# Nanobody substitutions against a Leptospira lipoprotein

The target was a lipoprotein from Leptospira, possibly a single domain of it.

Target sequence: MEKIYVYSSESLEEYPYSNLSSIELEVELFNRDKSEEKKKKIHQGIAFPPEGFKFECGALKELSLSEKADRGLTSVPENMKIEEETLVPKTELELLQCGFLTISAYKEKKIQKIKTKFDEAMDQILSKYPKTEPLSWPILAPQAKRWIYASAEEKESLKSEFISLISESKSQNDEDITELASSILIKSNAYESFSGVCKKLKREMILQIENNTKTNVNVLYNELEAIVIDFPSFEGDNNG

Starting nanobody, numbered sequentially along the chain: EVQLVESGGGLVQAGGSLRLSCVASGITLSNRLMAWYRQPPGNERDWVATIYRSYYVLADSVKGRFTVSRDNAKNTLYLQMNSLEPEDTATYYCWDFAYEIWGQGTLVTVSS

Predicted starting complex, target first:
């Protein structure tokens, strides 16, 4: 059921396909003395205008992306939208509003961001020390504390018990061992207090997310986006 | 140059209260990780508290008795010490984690 459509700015006519040769000749003869805008054109097909086109002012024009989507001629993924005749991703709030992103998935994504920022903060303090030094502090810090509070007589006995502490001292003099013990305590306490602050911040942020039971997506989004995901920096401050 | 200056120490009877101050110059305290340490007579420095913004953690020995705060407008860190005990006798220092600097310290003596 193909037909021949002959069109111009002034006319649109259809003919049976069997007439093609005669119509082609007639159009050629007609066009010899016409300006481009008045020339007749031929389209062979099942329908006019063809799918994906519109007929305006004597010409076939391709439909815009929005027009194709409205007519069901192209699909728009649920995570995308049309903006200025291009496909662009929906925002996170838009994904929540349309249900493509569940509240549970959004919460988990925020929790993972918190955990990642926490790990970065912990890596920062660990980078201040030789890779294995902080690993020794669970053993050395208790030894250092007992050394500091020990009497001179007790210190002589502790030299045989605290093999690791003594072997890391620059000498076997009580003053050198005390200097090392003090350094270990300062460093390990700095690490533990930094870690404690970061762990408490992490826990409180995660609890704010987990304890938010709002079902209104806009309210939930605004409340969770207000949580400042930030951990202390151990380096000199670039923000002043 | 970065400086930390502690003040507010003194003699107090057991059960009393003191508020220590740490004034910073050369740095802005608002987003800095800061700490309080103390050094009892004849002993080494012990950690007391760490603060970041409005959030702080305390050593077990002072939980429930001490609090930490900051006044960003005055660029000052505070240690509020309540229910003081003789074992709280020490020189108290503030400390900046990033620059690793100490203040001069302020002496707190708690008498029975």
């Amino acid at each position: 059921m193909e037909k021949i459509y002959v069109y111009s700015s002034e006319s649109l006519e259809e003919y049976p396909y069997s007439n093609l040769s005669s119509i082609e000749l007639e159009v050629e003869l007609f066009n010899r003395d016409k300006s481009e805008e008045k020339k007749k054109k031929i389209h062979q097909g099942i329908a006019f205008p063809p799918e994906g086109f519109k007929f305006e002012c004597g010409a076939l024009k391709e439909l815009s992306l929005s027009e194709k989507a409205d007519r069901g001629l192209t699909s728009v993924p649920e995570n995308m939208k049309i903006e200025e005749e291009t496909l662009v991703p929906k925002t996170e709030l838009e994904l929540l509003q349309c249900g493509f992103l569940t509240i549970s998935a959004y919460k988990e994504k925020k929790i993972q961001k918190i955990k990642t920022k926490f790990d970065e903060a912990m890596d920062q303090i660990l980078s201040k020390y030789p890779k294995t030094e902080p690993l020794s502090w669970p053993i050395l810090a208790p030894q250092a504390k007992r050394w500091i509070y020990a009497s001179a007589e007790e210190k002589e006995s502790l030299k045989s018990e605290f093999i690791s502490l003594i072997s890391e001292s620059k000498s076997q003099n009580d003053e050198d061992i005390t200097e090392l013990a003090s350094s270990i305590l300062i460093k390990s306490n700095a690490y533990e207090s930094f870690s404690g602050v970061c762990k408490k911040l992490k826990r409180e942020m995660i609890l704010q997310i987990e304890n938010n039971t709002k079902t209104n997506v806009n309210v939930l989004y605004n409340e969770l986006e207000a949580i400042v995901i930030d951990f202390p920096s151990f380096e000199g401050d670039n923000n002043g | 140059e970065v400086q930390l200056v502690e003040s507010g120490g003194g003699l107090v009877q057991a059960g009393g209260s003191l508020r220590l101050s740490c004034v910073a110059s050369g740095i802005t305290l608002s987003n800095r990780l800061m700490a309080w340490y103390r050094q009892p007579p004849g002993n080494e420095r012990d950690w007391v508290a760490t603060i970041y913004r409005s959030y702080y953690v305390l050593a077990d020995s002072v939980k429930g008795r001490f609090t930490v705060s900051r006044d960003n407008a005055k660029n000052t860190l505070y240690l509020q010490m309540n229910s003081l005990e003789p074992e709280d006798t020490a020189t108290y220092y503030c400390w900046d984690f990033a620059y690793e600097i100490w203040g001069q310290g302020t002496l707190v003596t708690v008498s029975s």

None of these binders was made or tested, and all structures and binding effects are predictions.

1. Together, S30R and L33M in CDR1 were predicted to improve binding over the starting design. Met33 lay against the same hydrophobic target residues as Leu33 had: Phe194, Val197 and Pro232. Neither serine nor arginine at binder position 30 kept a steady hold on the target. Flexible methionine may have fitted the patch better, but the contacts did not explain the gain or show which substitution caused it. This variant became the template, the design on which further substitutions were made.

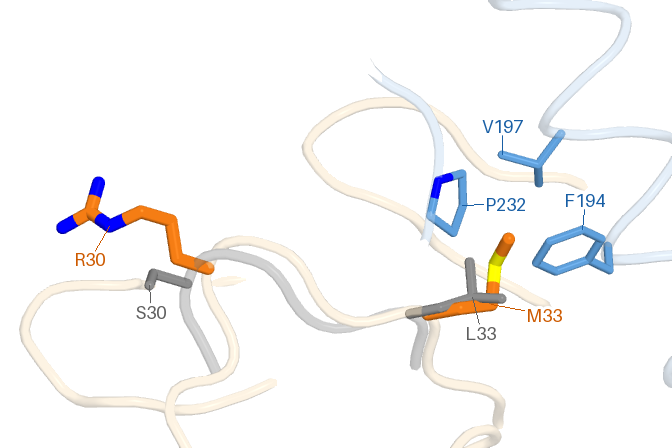
L33M and S30R, with old side chains in gray, new ones in orange, and target Phe194, Val197 and Pro232 in blue. Throughout, dashed lines are the polar contacts of just the one model drawn; the text counts only contacts that most of the models share.

2. E100D in CDR3 was predicted to be harmful. Glu100 had rested against target Lys128 and formed a salt bridge with it, whereas Asp100 made no lasting contact. Aspartate keeps the charge but is one methylene shorter, so it probably could not reach the lysine. The template kept Glu100.

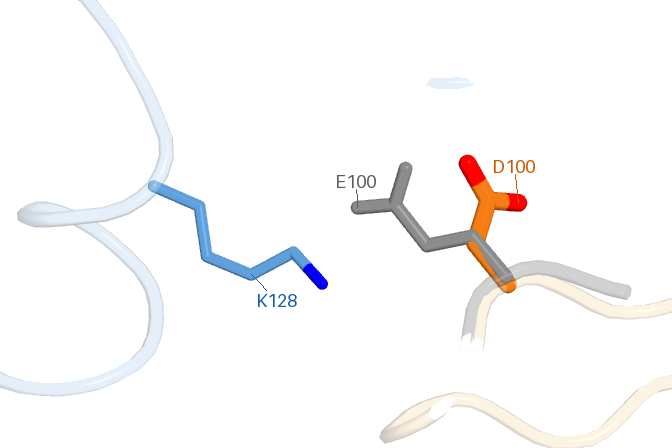
E100D beside target Lys128.

3. The CDR2 substitution V57R was predicted to impair binding. Val57 had packed against target Ser193 and Val197, and Arg57 exchanged this for a hydrogen bond to Ser193. Binder Phe97 gained contact with that serine, but framework residues Glu44 and Trp47 lost their packing against target Ser182 and Ser193, respectively. A long, charged side chain seemed a poor replacement for nonpolar contact with this helix, and it was not retained.

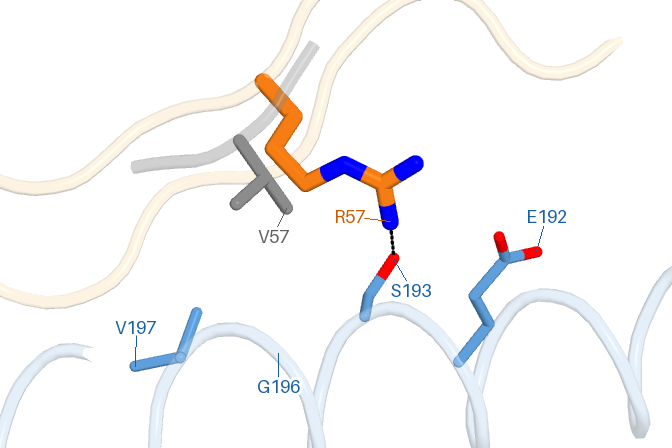
V57R with target Glu192, Ser193, Gly196 and Val197.

4. At the same position, V57L was predicted to improve binding greatly. Where valine had touched target Ser193 and Val197, leucine covered Gly196 and Val197. Glycine leaves a shallow spot on a helix, which the longer nonpolar side chain may have filled. Nearby, binder Tyr52 gained packing against target Asp230 and a hydrogen bond to its backbone, while binder Arg53 traded its salt bridge with Asp230 for a hydrogen bond to the backbone of target Val228. Leu57 joined the template.

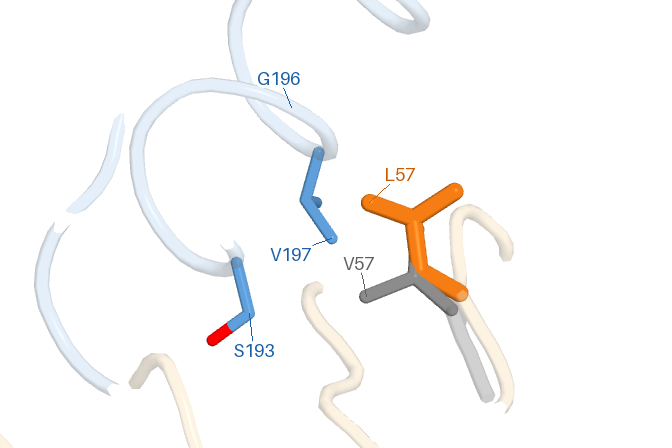
V57L with target Ser193, Gly196 and Val197.

5. A variant combining I27V in CDR1 with Y52N in CDR2 was predicted to be very harmful. Ile27 had only grazed target Asp237, but Tyr52 had lain against target Leu201, Asp230, Phe231 and Pro232, with hydrogen bonds to the backbone of Asp230 and Phe231. The variant could not be placed reliably on the target. Replacing a well-packed ring with a small polar group was the likelier cause, although the substitutions were not separated. Both were dropped.

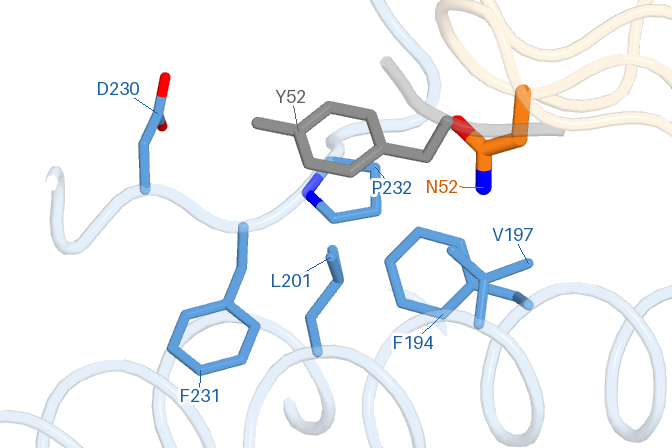
Y52N among target Phe194, Val197, Leu201 and Asp230 to Pro232.

6. T50I in CDR2 was predicted to impair binding severely. Thr50 had formed a hydrogen bond with target Ser193 and touched both Ser193 and Val197. With isoleucine, no dependable binding arrangement emerged. Loss of the hydroxyl, extra bulk against the helix, or both could have been responsible. The template was unchanged.

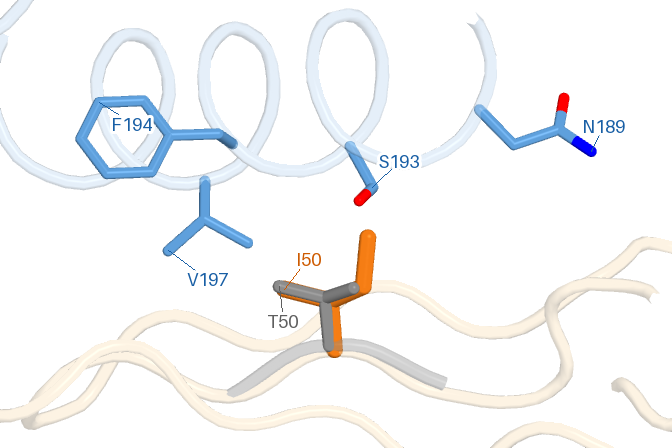
T50I laid onto the template's pose, with target Asn189, Ser193, Phe194 and Val197.

7. Pairing R32Y in CDR1 with R53W in CDR2 was predicted to be very harmful. Arg32 had donated a hydrogen bond to the backbone of target Glu235. Arg53 had bonded to the backbone of target Val228 and Asp230, and leaned on Val228. The variant's placement was too uncertain to assign new contacts. Rigid aromatic rings probably suited this acidic loop less well than flexible, positive side chains, but neither substitution could be blamed individually. Both arginines stayed.

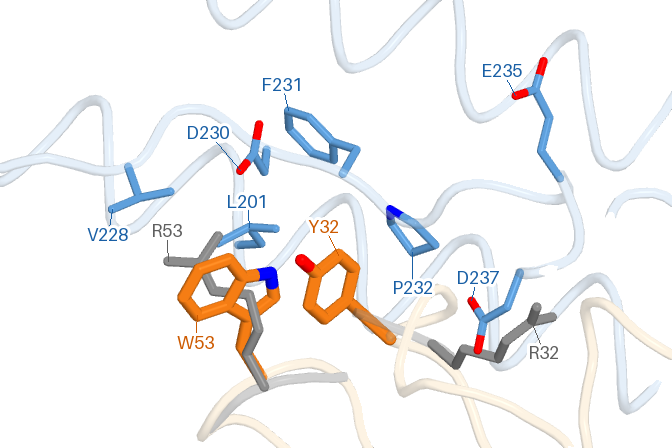
R32Y and R53W laid onto the template's pose, with target residues including Val228, Asp230, Glu235 and Asp237.

8. Y52V was predicted to be helpful. Tyr52 had spanned target Leu201 and the loop from Asp230 to Pro232. Val52 gave up the hydrogen bonds to that loop and settled against target Phe194, Val197 and Pro232, and the nanobody shifted. In CDR1, the Thr28 backbone gained a hydrogen bond to target Asn238, while Arg30 met target Asp237 through packing and a backbone-to-backbone hydrogen bond. Binder Met33 left target Val197 and Pro232, and binder Glu44 lost its hydrogen bond to target Ser182. The compact valine may have let the binder reseat itself with CDR1 closer to the target loop. This variant became the template.

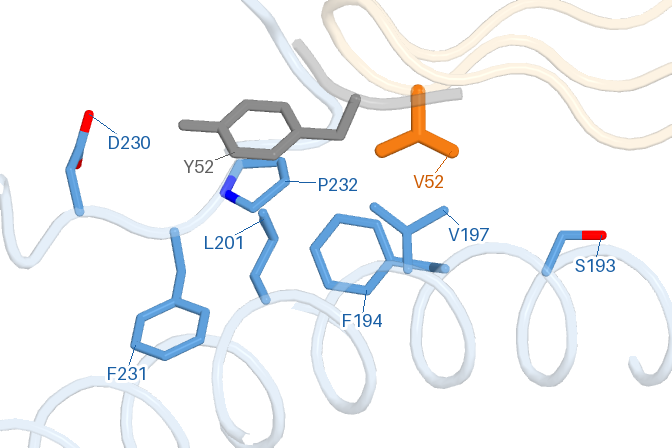
Y52V with target Ser193, Phe194, Val197, Leu201 and Asp230 to Pro232.

9. In CDR1, M33W was predicted to impair binding greatly. Tryptophan kept methionine's contacts with target Ala190, Phe194 and Phe234, including the backbone hydrogen bond to Phe234, and also reached Ile125. Elsewhere, binder Tyr37 and Thr50 gained hydrogen bonds, but binder Thr28 and Trp47 lost theirs to target Asn238 and Asn189, and binder Asn31 came away from target Gly236. The bulky indole may have pushed its neighbours out of place even as it added contact of its own. Met33 was kept.

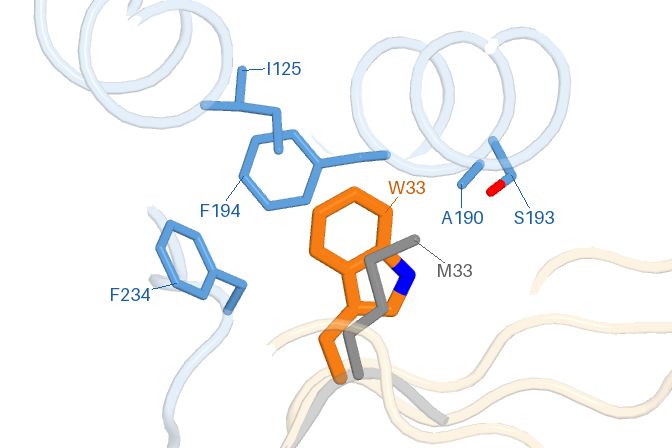
M33W with target Ile125, Ala190, Ser193, Phe194 and Phe234.

10. R53Y in CDR2 and W95Y in CDR3 were together predicted to be very harmful. Tyr53 still touched target Pro232 but lacked arginine's salt bridge to target Asp230. Tyr95 reached target Ile186, whereas tryptophan had also covered Ala190. Binder Phe97 lost target Ile125 and Lys128, and binder Thr28 lost its hydrogen bond, although binder Asp46 gained packing against target Tyr149. Either the missing charge or the smaller ring at position 95 could have contributed, and neither substitution was carried forward.

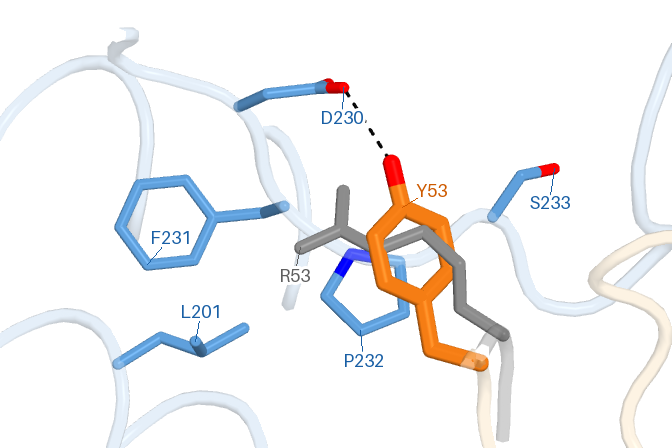
R53Y with target Leu201 and Asp230 to Ser233.

11. The reversion R30S, combined with Y55V in CDR2, was predicted to impair binding sharply. Arg30 had held target Asp237 through a salt bridge, packing and a backbone hydrogen bond, while Ser30 merely brushed target Gly236. Neighbouring binder residues Thr28 and Asn31 also lost their hold on this loop. Val55 kept tyrosine's target partners, Val197 and Leu201, and binder Leu57 gained contact with Val197. This pattern pointed to a loosened CDR1, though a cost from the smaller Val55 could not be excluded. The template stood.

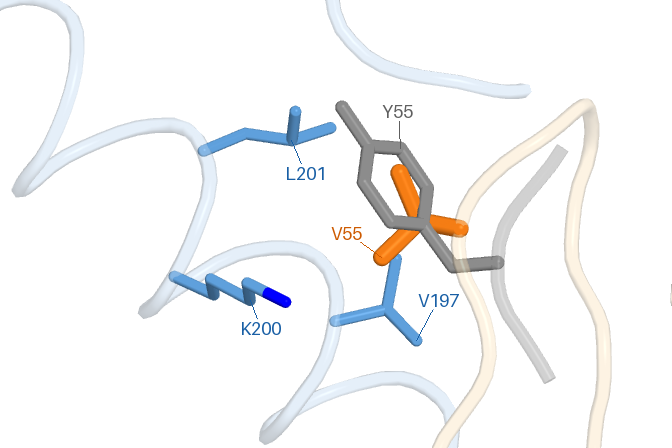
Y55V with target Val197, Lys200 and Leu201.

12. W95I was predicted to be harmful. Trp95 had covered target Ile186 and Ala190, but isoleucine scarcely reached Ile186. Binder Phe97 gained target Ile186 while losing Ile125, binder Ala98 picked up target Glu235, and CDR1 lost contacts with target Gly236 and Asn238. Hydrophobicity alone appeared insufficient without the breadth of the indole ring, and Trp95 remained.

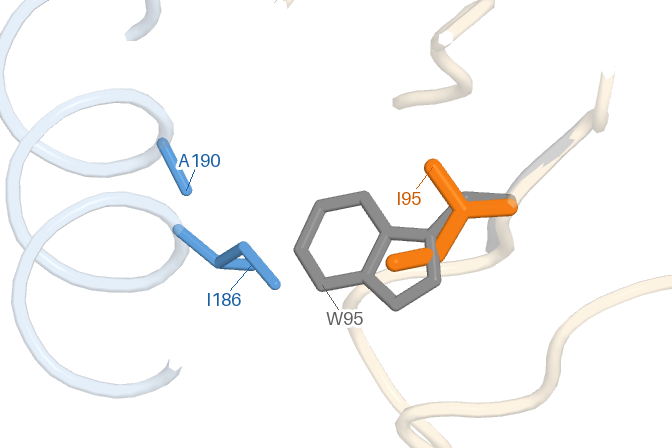
W95I with target Ile186 and Ala190.

13. R53K was predicted to be harmless, leaving binding about the same. Lysine preserved arginine's salt bridge with target Asp230 and its contact with target Pro232, and added a hydrogen bond to the Asp230 backbone. This suggested that a flexible, positive side chain mattered more than arginine's particular shape. The template kept Arg53.

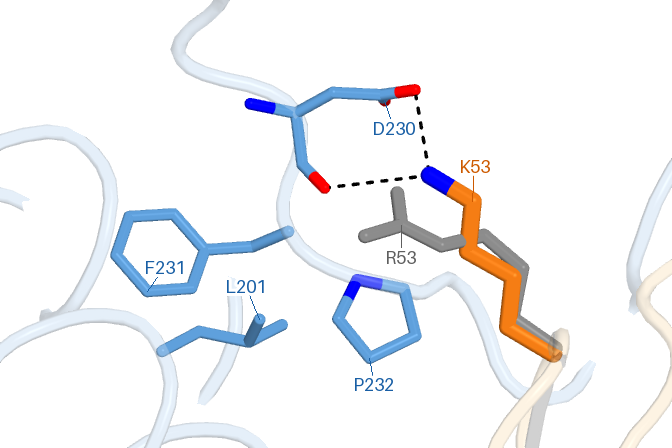
R53K with target Leu201, Asp230, Phe231 and Pro232.

14. V52P was predicted to impair binding severely. Val52 had nestled against target Phe194, Val197 and Pro232, but the proline variant gave no trustworthy bound structure. Although also small and nonpolar, proline restricts the backbone and lacks an amide hydrogen, so it may have distorted CDR2. It was not adopted.

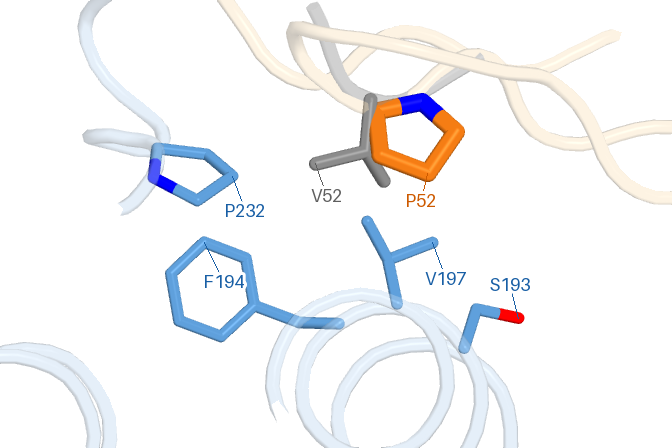
V52P laid onto the template's pose, with target Ser193, Phe194, Val197 and Pro232.

The best design was variant 8, carrying S30R, L33M, Y52V and V57L. Together these substitutions were predicted to improve binding greatly over the starting nanobody, and the interface was modelled with confidence.

Final sequence: EVQLVESGGGLVQAGGSLRLSCVASGITLRNRMMAWYRQPPGNERDWVATIVRSYYLLADSVKGRFTVSRDNAKNTLYLQMNSLEPEDTATYYCWDFAYEIWGQGTLVTVSS

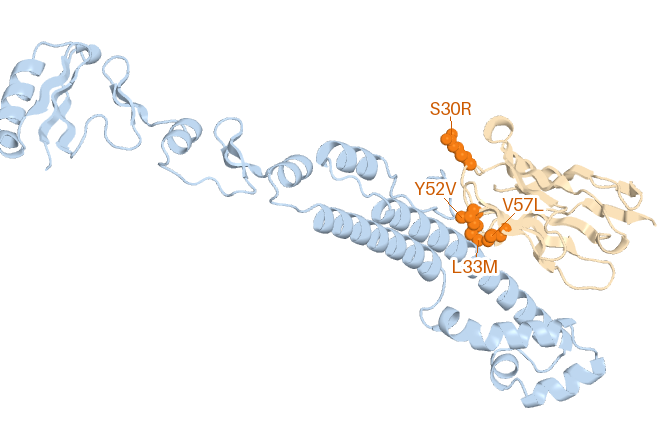
The final complex, with the target in pale blue, the binder in pale orange and the side chains that differ from the start as orange spheres.

Overall, the predictions favored a binder with well-sized nonpolar side chains along the target helix from Ile186 to Leu201. These included Met33 and a compact Val52 around target Phe194, Leu57 near target Ser193, and a broad Trp95 over target Ile186 and Ala190. The small, polar Thr50 was preferred to isoleucine beside the same helix. Binder Phe97 and framework residues such as Tyr37 and Trp47 also formed part of the interface, but were never varied.

Along the target's acidic loop, the predictions favored flexible, positive binder residues: arginine or lysine at position 53 for target Asp230, Arg30 for target Asp237, and Arg32 for target Glu235. The evidence for the last two came only from paired substitutions. The binder changes to avoid, as modelled, were tryptophan at 33, isoleucine at 50, proline at 52, arginine at 57, a smaller side chain at 95 and a shorter acid at 100. Less certainly, the predictions also disfavored asparagine at 52 and aromatic rings at 32 and 53.